Side-chain replacements in a minibinder against Crossiella UbiE

An exposed protein strand poses a chemical problem: a binder must displace water from its backbone and greasy side chains while accommodating the charges around them. The site here lay along such a strand in the ubiquinone/menaquinone biosynthesis C-methylase UbiE from Crossiella, and the binder had 73 residues. All structures were modeled, and every binding effect is a prediction drawn from them.

Target sequence: MSSPTRQRLDSWLLGLDVKRYYSEMADRIAGLPDGPILEIPAGNGPLFKQAAGYRDRGPWIFADLSWHLLKQLAAKVEAVGAKRHLIIRADACALPIVDGTMAGAVSMFGIHCFHDKSAVFGELRRVVSEEGQIAVSTLTTDGHKLSQYYHQMSQKDGTFAPDNSWAEISTAARGQGLELHGTTGLGSARVFTARPKIHS

Starting binder: MKELVEEFLEENKDILDLLKPSVVEEIEKELYKIAEKKDYNNEFEIDVSDKGDKKVIFNGSLKELFKKLKEEE

Co-folded model of the target and the binder:
């Protein structure tokens, strides 16, 4: 991660253009409605270098199960210029958030790590308002053979969850009442916006 | 000391209203304990029970609250 050559090798192994991936997510975050925004998993704040999406927005809730990563995030969060924020250690399948209160949500590089994807998408749908938007990116099994091997090994060691095809992920999201918009493929990754489905 | 905690809670009501009431109650209880014990050097963690144990790290405006609490000692 420390040199351009290493970054290109890591991107090739993952089937991922990291620079393009970050800019696609930053664009989706910039397009979220004004109001409270949830980021989950928030990790150690990998998108904070794209501070424009955070500046003068909020309040923000940053949530993750990893207290260690959240401590790293806490060390960086003041520099992004959000109005206010709250950092929570929480399970994405049971968020401590009231129904319909979030104007938007961000889920970067995390869906492929959740075993119960329907529960995660269900919670995201529950907490966002009916006019809300969710910016999502995830790794999938739909990449080059080398990236598929990397994904398979990560599933075997427990880092990645099973059932990470784009078909399986998108079906889980739609099954929870979300419509998917602007889906962009970046190697093995997919970046998309999800919105509550229009009342049937 | 209670006055400063209550002022902090009111100043952050907009973000606290996003959380389930049981979570807010636990946050409130912990803030009053910190003020009573004058233990301002610890990171803020609580057990938030909706269906299990959860911990909250509450960093946002806590820095200013702890500074004000230290000045009141």
């Amino acid at each position: 991660m420390s040199s351009p050559t290493r970054q290109r090798l890591d991107s090739w192994l993952l089937g991922l253009d990291v620079k393009r991936y970050y800019s696609e997510m930053a664009d989706r975050i910039a397009g979220l409605p004004d109001g409270p925004i949830l980021e989950i998993p928030a990790g150690n704040g990998p998108l904070f270098k794209q501070a424009a999406g955070y500046r003068d927005r909020g309040p923000w809730i940053f949530a993750d199960l990893s207290w260690h990563l959240l401590k790293q995030l806490a060390a960086k969060v003041e520099a992004v210029g959000a109005k206010r924020h709250l950092i929570i250690r929480a399970d994405a399948c049971a968020l401590p958030i009231v129904d319909g209160t979030m104007a938007g949500a961000v889920s970067m590089f995390g869906i492929h790590c959740f075993h119960d994807k329907s529960a995660v998408f269900g919670e995201l749908r529950r907490v966002v308002s009916e006019e809300g938007q969710i910016a999502v990116s995830t790794l999938t099994t739909d990449g080059h053979k080398l990236s598929q091997y990397y994904h398979q090994m990560s599933q075997k060691d427990g880092t990645f969850a099973p059932d990470n095809s784009w078909a399986e992920i998108s079906t889980a999201a739609r099954g929870q009442g979300l419509e998917l918009h602007g889906t962009t493929g970046l190697g093995s990754a997919r970046v998309f916006t999800a919105r509550p489905k229009i009342h049937s | 000391m209670k006055e400063l905690v209550e002022e902090f809670l009111e100043e952050n009501k907009d973000i606290l209203d996003l959380l389930k009431p049981s979570v807010v109650e636990e946050i409130e209880k912990e803030l009053y304990k910190i003020a009573e014990k004058k233990d301002y050097n610890n990171e803020f963690e609580i057990d938030v029970s909706d269906k299990g144990d959860k911990k909250v790290i509450f960093n946002g405006s806590l820095k200013e609250l702890f500074k004000k609490l230290k000045e009141e000692e």

Asp50Tyr/Lys55Val was predicted to make the binder more potent than the starting design. Asp50 had made no steady contact, whereas Tyr50 packed on target Ala94, Leu95 and Pro96 and hydrogen-bonded to the Leu95 backbone. Val55 gave up the lysine's packing and backbone bond with target Arg89, but also removed a positive charge from beside it. Either added burial or reduced repulsion could explain the gain, and both replacements were carried forward.

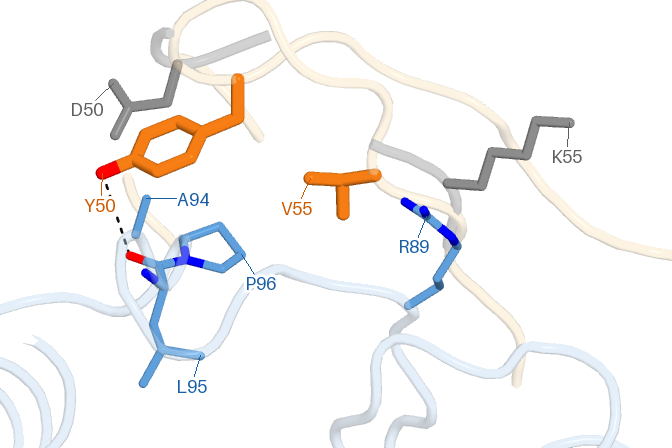
Asp50Tyr/Lys55Val with target Arg89, Ala94, Leu95 and Pro96; old side chains are gray, new ones orange and target residues blue. Each close-up shows one of several predicted models, with close polar atoms joined by dashes; the text counts only contacts that most of the models share.

With Leu19Ile/Tyr50Met, predicted binding deteriorated relative to the best design so far. Ile19 still packed on target Leu86, but Met50 kept none of the tyrosine's contacts. A flexible chain may cover that loop less well than a ring, although the isoleucine could also have contributed.

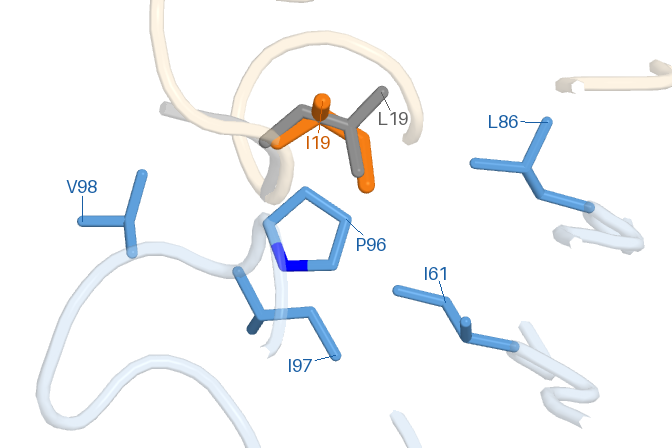
Leu19Ile with target Ile61, Leu86 and Pro96 to Val98.

The Tyr50Asp/Lys63Pro variant was expected to be less able to bind. Restoring aspartate removed the packing on target Ala94 to Pro96, and Pro63 lost the lysine's salt bridge to target Glu78. Proline may also have strained the binder's third helix.

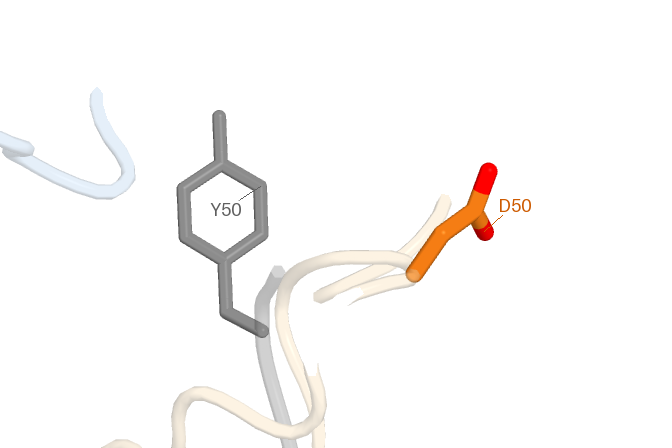
Tyr50Asp, with the old binder laid onto the new pose and no target residue close enough to draw.

Lys20Glu/Gly60Tyr left the binder about as potent, in the models, as the best design so far. Glu20 kept the loop's backbone bond to target Pro96 and formed a salt bridge with target Arg126, but approached the negative Asp99 of the target, so the charge effects may have canceled. Tyr60 added packing on target Glu78 and Gly81 without net benefit, and the pair was not kept.

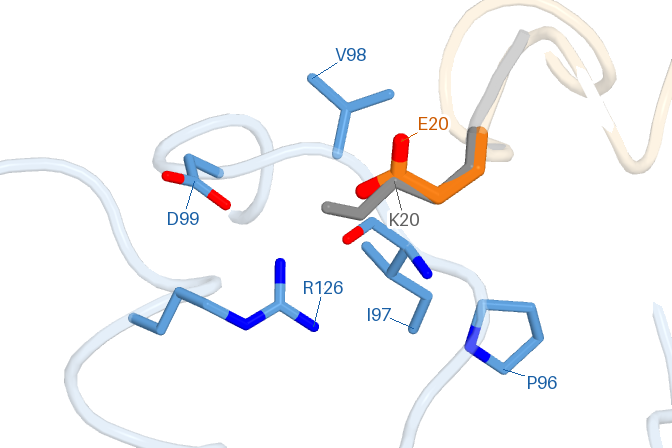
Lys20Glu with target Pro96 to Asp99 and Arg126.

For Lys54Ala/Ile57Met, computed binding declined. Both positions lay in the binder's second strand: Ala54 lost a backbone hydrogen bond to target Arg89, and Met57 only grazed target Leu86, where isoleucine had packed. Branched isoleucine favors strands and may have held this segment in place better.

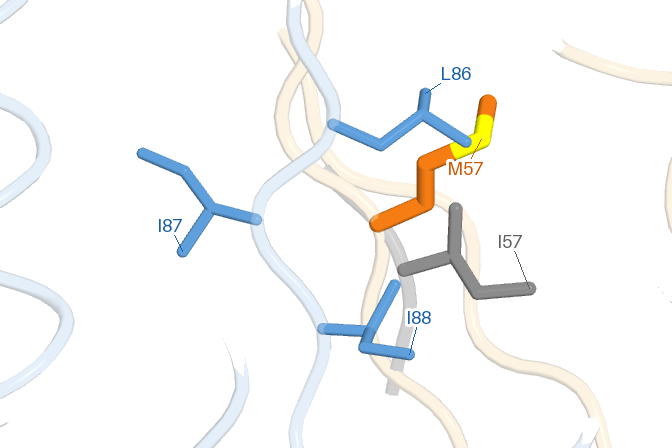
Ile57Met with target Leu86, Ile87 and Ile88.

The Leu18Glu/Leu19Tyr variant was predicted to bind far less well. No reliable pose emerged, so its contacts could not be read. Leu18, in the first helix, had rested against target Pro36, Ile61 and Met102, and Leu19 against target Leu86. A charge and a bulky polar ring probably suited this greasy patch poorly.

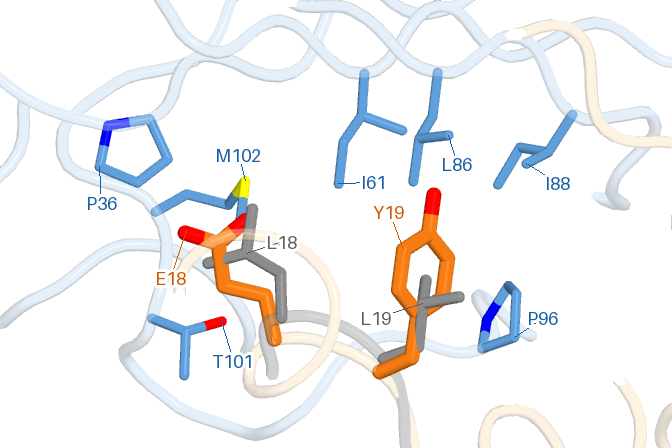
Leu18Glu/Leu19Tyr with target Pro36, Ile61, Leu86 and Met102.

Leu19Thr/Glu43Leu rendered the binder far less potent in the prediction, again without a dependable pose. Glu43 had only brushed target Lys71, which made the smaller, more polar threonine in place of the leucine on target Leu86 the likelier, though unproven, cause.

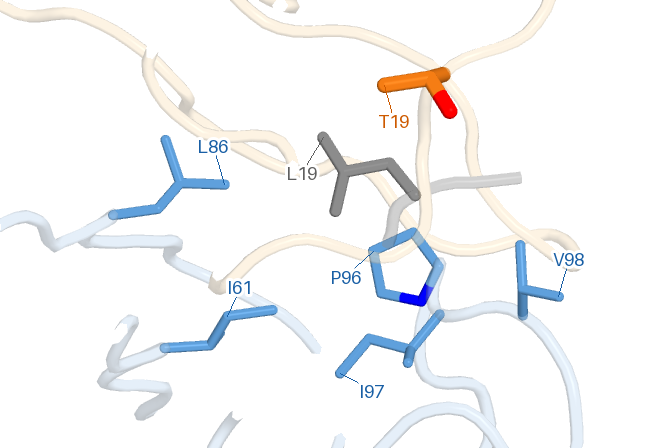
Leu19Thr laid onto the earlier design's pose, with target Ile61, Leu86 and Pro96 to Val98.

With Lys20Ala/Glu43Asp, modeled binding persisted essentially unchanged, and neither replacement was kept. Ala20 lost packing on target Ile97 and Val98 but retained the backbone bond to target Pro96, suggesting that the main chain mattered most there. Asp43, like the glutamate, scarcely reached target Lys71.

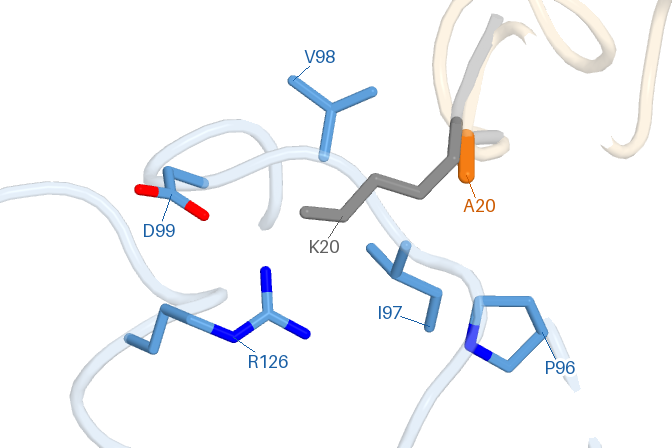
Lys20Ala with target Pro96 to Asp99 and Arg126.

The Val23Ala/Phe58Asn variant was expected to be much less able to bind. Position 23 remained at the margin of target Pro96. Asn58 kept the strand's backbone bond to target Ile87 but lost the ring's packing on target Trp67 and Ala74, suggesting that strand pairing needed nonpolar support.

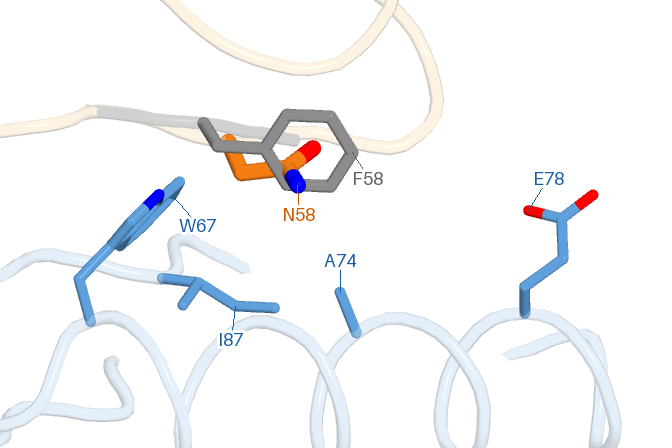
Phe58Asn with target Trp67, Ala74, Glu78 and Ile87.

Ile15Tyr/Leu19Trp was predicted to make the binder far less potent. Tyr15 still packed on target Pro59, His85 and Leu86, and Trp19 reached beyond Leu86 to target Ile88 and Pro96. However, binder Leu18 left target Ile61 and binder Ile57 left target Leu86, so the larger rings may have crowded their neighbors out.

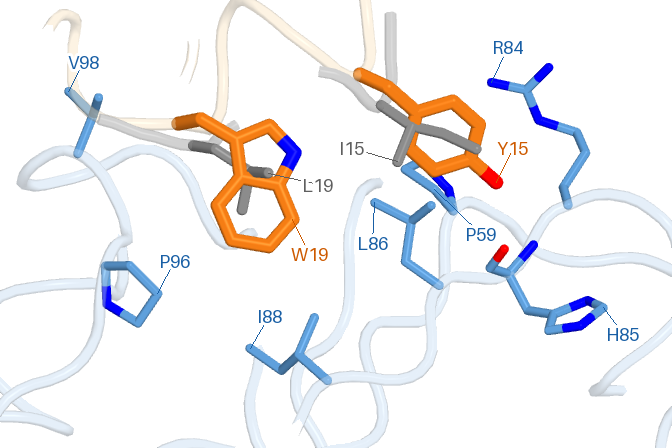
Ile15Tyr/Leu19Trp with target Pro59, His85, Leu86, Ile88 and Pro96.

For Leu18Pro/Val56Phe, predicted binding deteriorated. Pro18 kept the backbone bond to target Val98 and touched target Thr101, but no longer reached target Ile61. Phe56 stayed on target Trp67 while losing the valine's packing and backbone bond with target Arg89, and binder Phe58 came off Trp67. Shallower packing or weaker strand pairing could have been responsible.

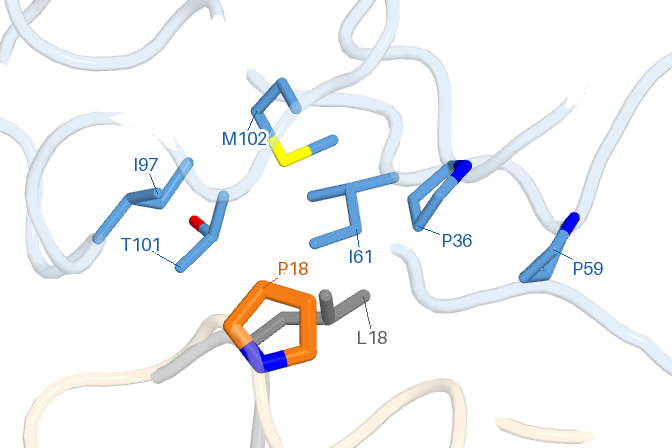
Leu18Pro with target Pro36, Ile61, Thr101 and Met102.

The Asp17Asn/Leu18Met variant was modeled as about equally able to bind and was not kept. Position 17 remained peripheral to target Val98. Met18 preserved the leucine's contacts and added target Pro59 and Thr101, suggesting that another long nonpolar chain could serve there.

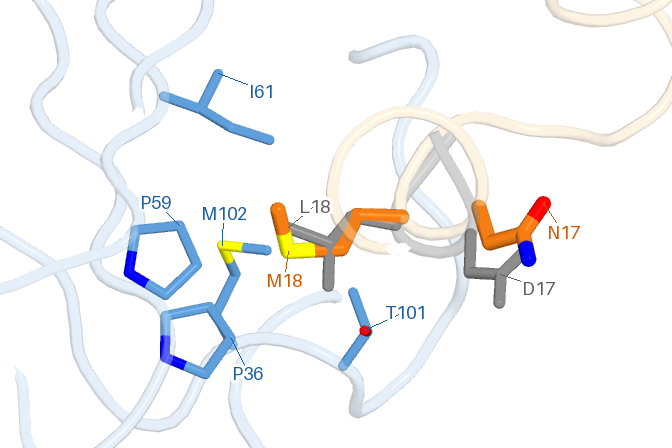
Asp17Asn/Leu18Met with target Pro36, Pro59, Ile61, Thr101 and Met102.

Lys20Asn/Tyr50Ala lowered the binder's expected potency. Asn20 kept the same contacts with target Pro96 as the tolerated alanine had, whereas Ala50 lost hold of target Ala94 to Pro96. Backbone bonds from binder Lys54 and Val56 to target Arg89 also disappeared. The missing tyrosine was therefore the more plausible cause.

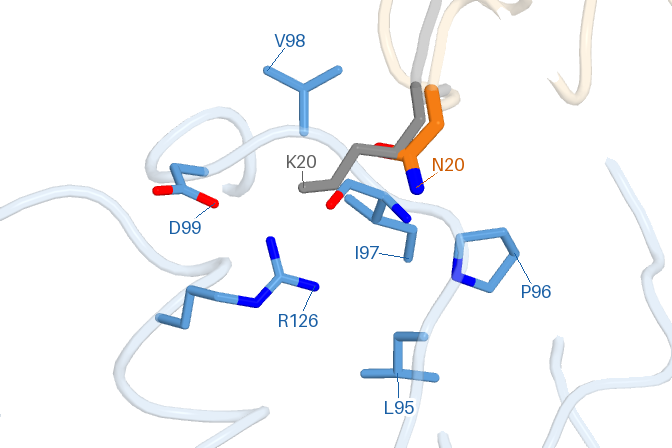
Lys20Asn with target Leu95 to Asp99 and Arg126.

With Ile57Glu/Asn59Arg, computed binding worsened. Glu57 left target Leu86 for target Trp67 and a backbone bond to Ile87, while Arg59 exchanged the asparagine's hydrogen bond to the target His85 backbone for packing on target Ala74 and Ile87. The strand appeared to have slipped, perhaps because glutamate was ill suited to the nonpolar Leu86 surface.

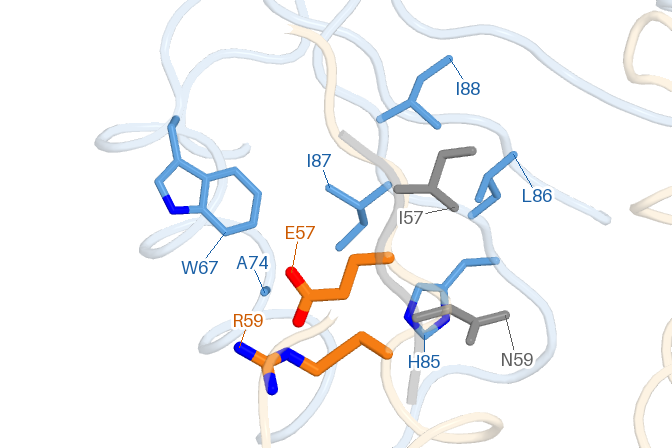
Ile57Glu/Asn59Arg with target Trp67, Ala74 and His85 to Ile88.

The Ile15Leu/Phe58Ile variant was predicted to bind about as well as the best design so far and was not kept. Leu15 retained the isoleucine's packing and added target Arg84. Ile58 lost target Ala74 but held target Trp67 and Ile87, so nonpolar character seemed more important there than aromaticity.

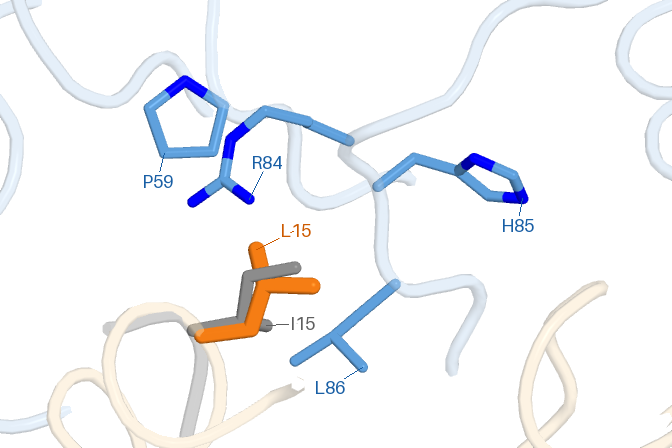
Ile15Leu with target Pro59, Arg84, His85 and Leu86.

Asp14Glu/Gly60Ser made the binder more potent, by prediction, than the best design so far. Glu14 kept the salt bridge to target Arg84, and its longer chain also packed on target Pro59. Ser60 only skimmed target Glu78 and His85. Glutamate's reach and greater helix preference may have helped, though the replacements were not tested separately. Both were carried forward.

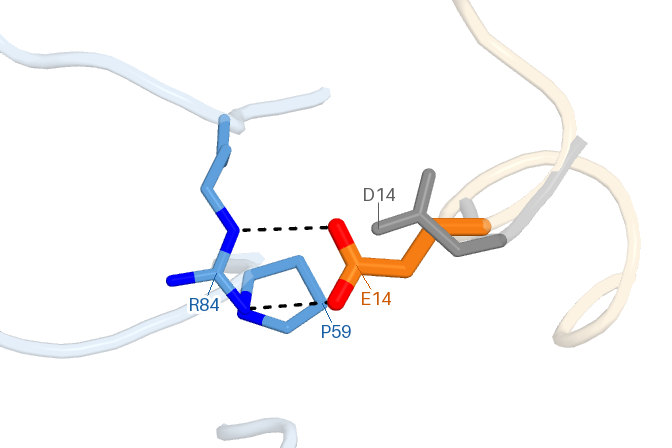
Asp14Glu with target Pro59 and Arg84.

The best design overall carried Asp14Glu/Asp50Tyr/Lys55Val/Gly60Ser. It was predicted to bind far better than the starting design, with a confidently modeled interface.

Final binder: MKELVEEFLEENKEILDLLKPSVVEEIEKELYKIAEKKDYNNEFEIDVSYKGDKVVIFNSSLKELFKKLKEEE

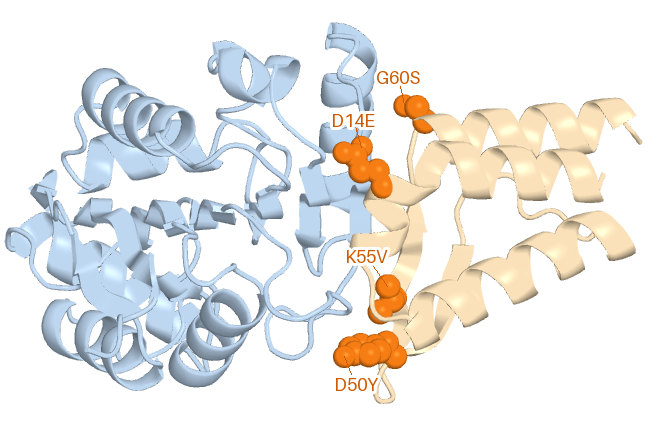
The final complex, with the target pale blue, the binder pale orange and side chains that differ from the start as orange spheres.

Overall, the predictions favored a binder strand paired through Val56 and Phe58 with the backbone of target Arg89 and Ile87, with nonpolar packing on both sides. On the binder, they favored valine at 55 and 56, isoleucine at 57, phenylalanine or isoleucine at 58, and tyrosine at 50 over target Leu95 and Pro96. The greasy patch around target Ile61 and Leu86 suited isoleucine or leucine at binder position 15, leucine or methionine at 18, and leucine at 19. At the rim, the models favored glutamate at 14 facing target Arg84 and retained lysine at 63 facing target Glu78, while position 20 tolerated varied side chains. Although every replacement was tested with a partner, the predictions argued against polar residues at the nonpolar anchors, large rings at 15, 19 and 56, proline in the contacting helices, and loss of Tyr50.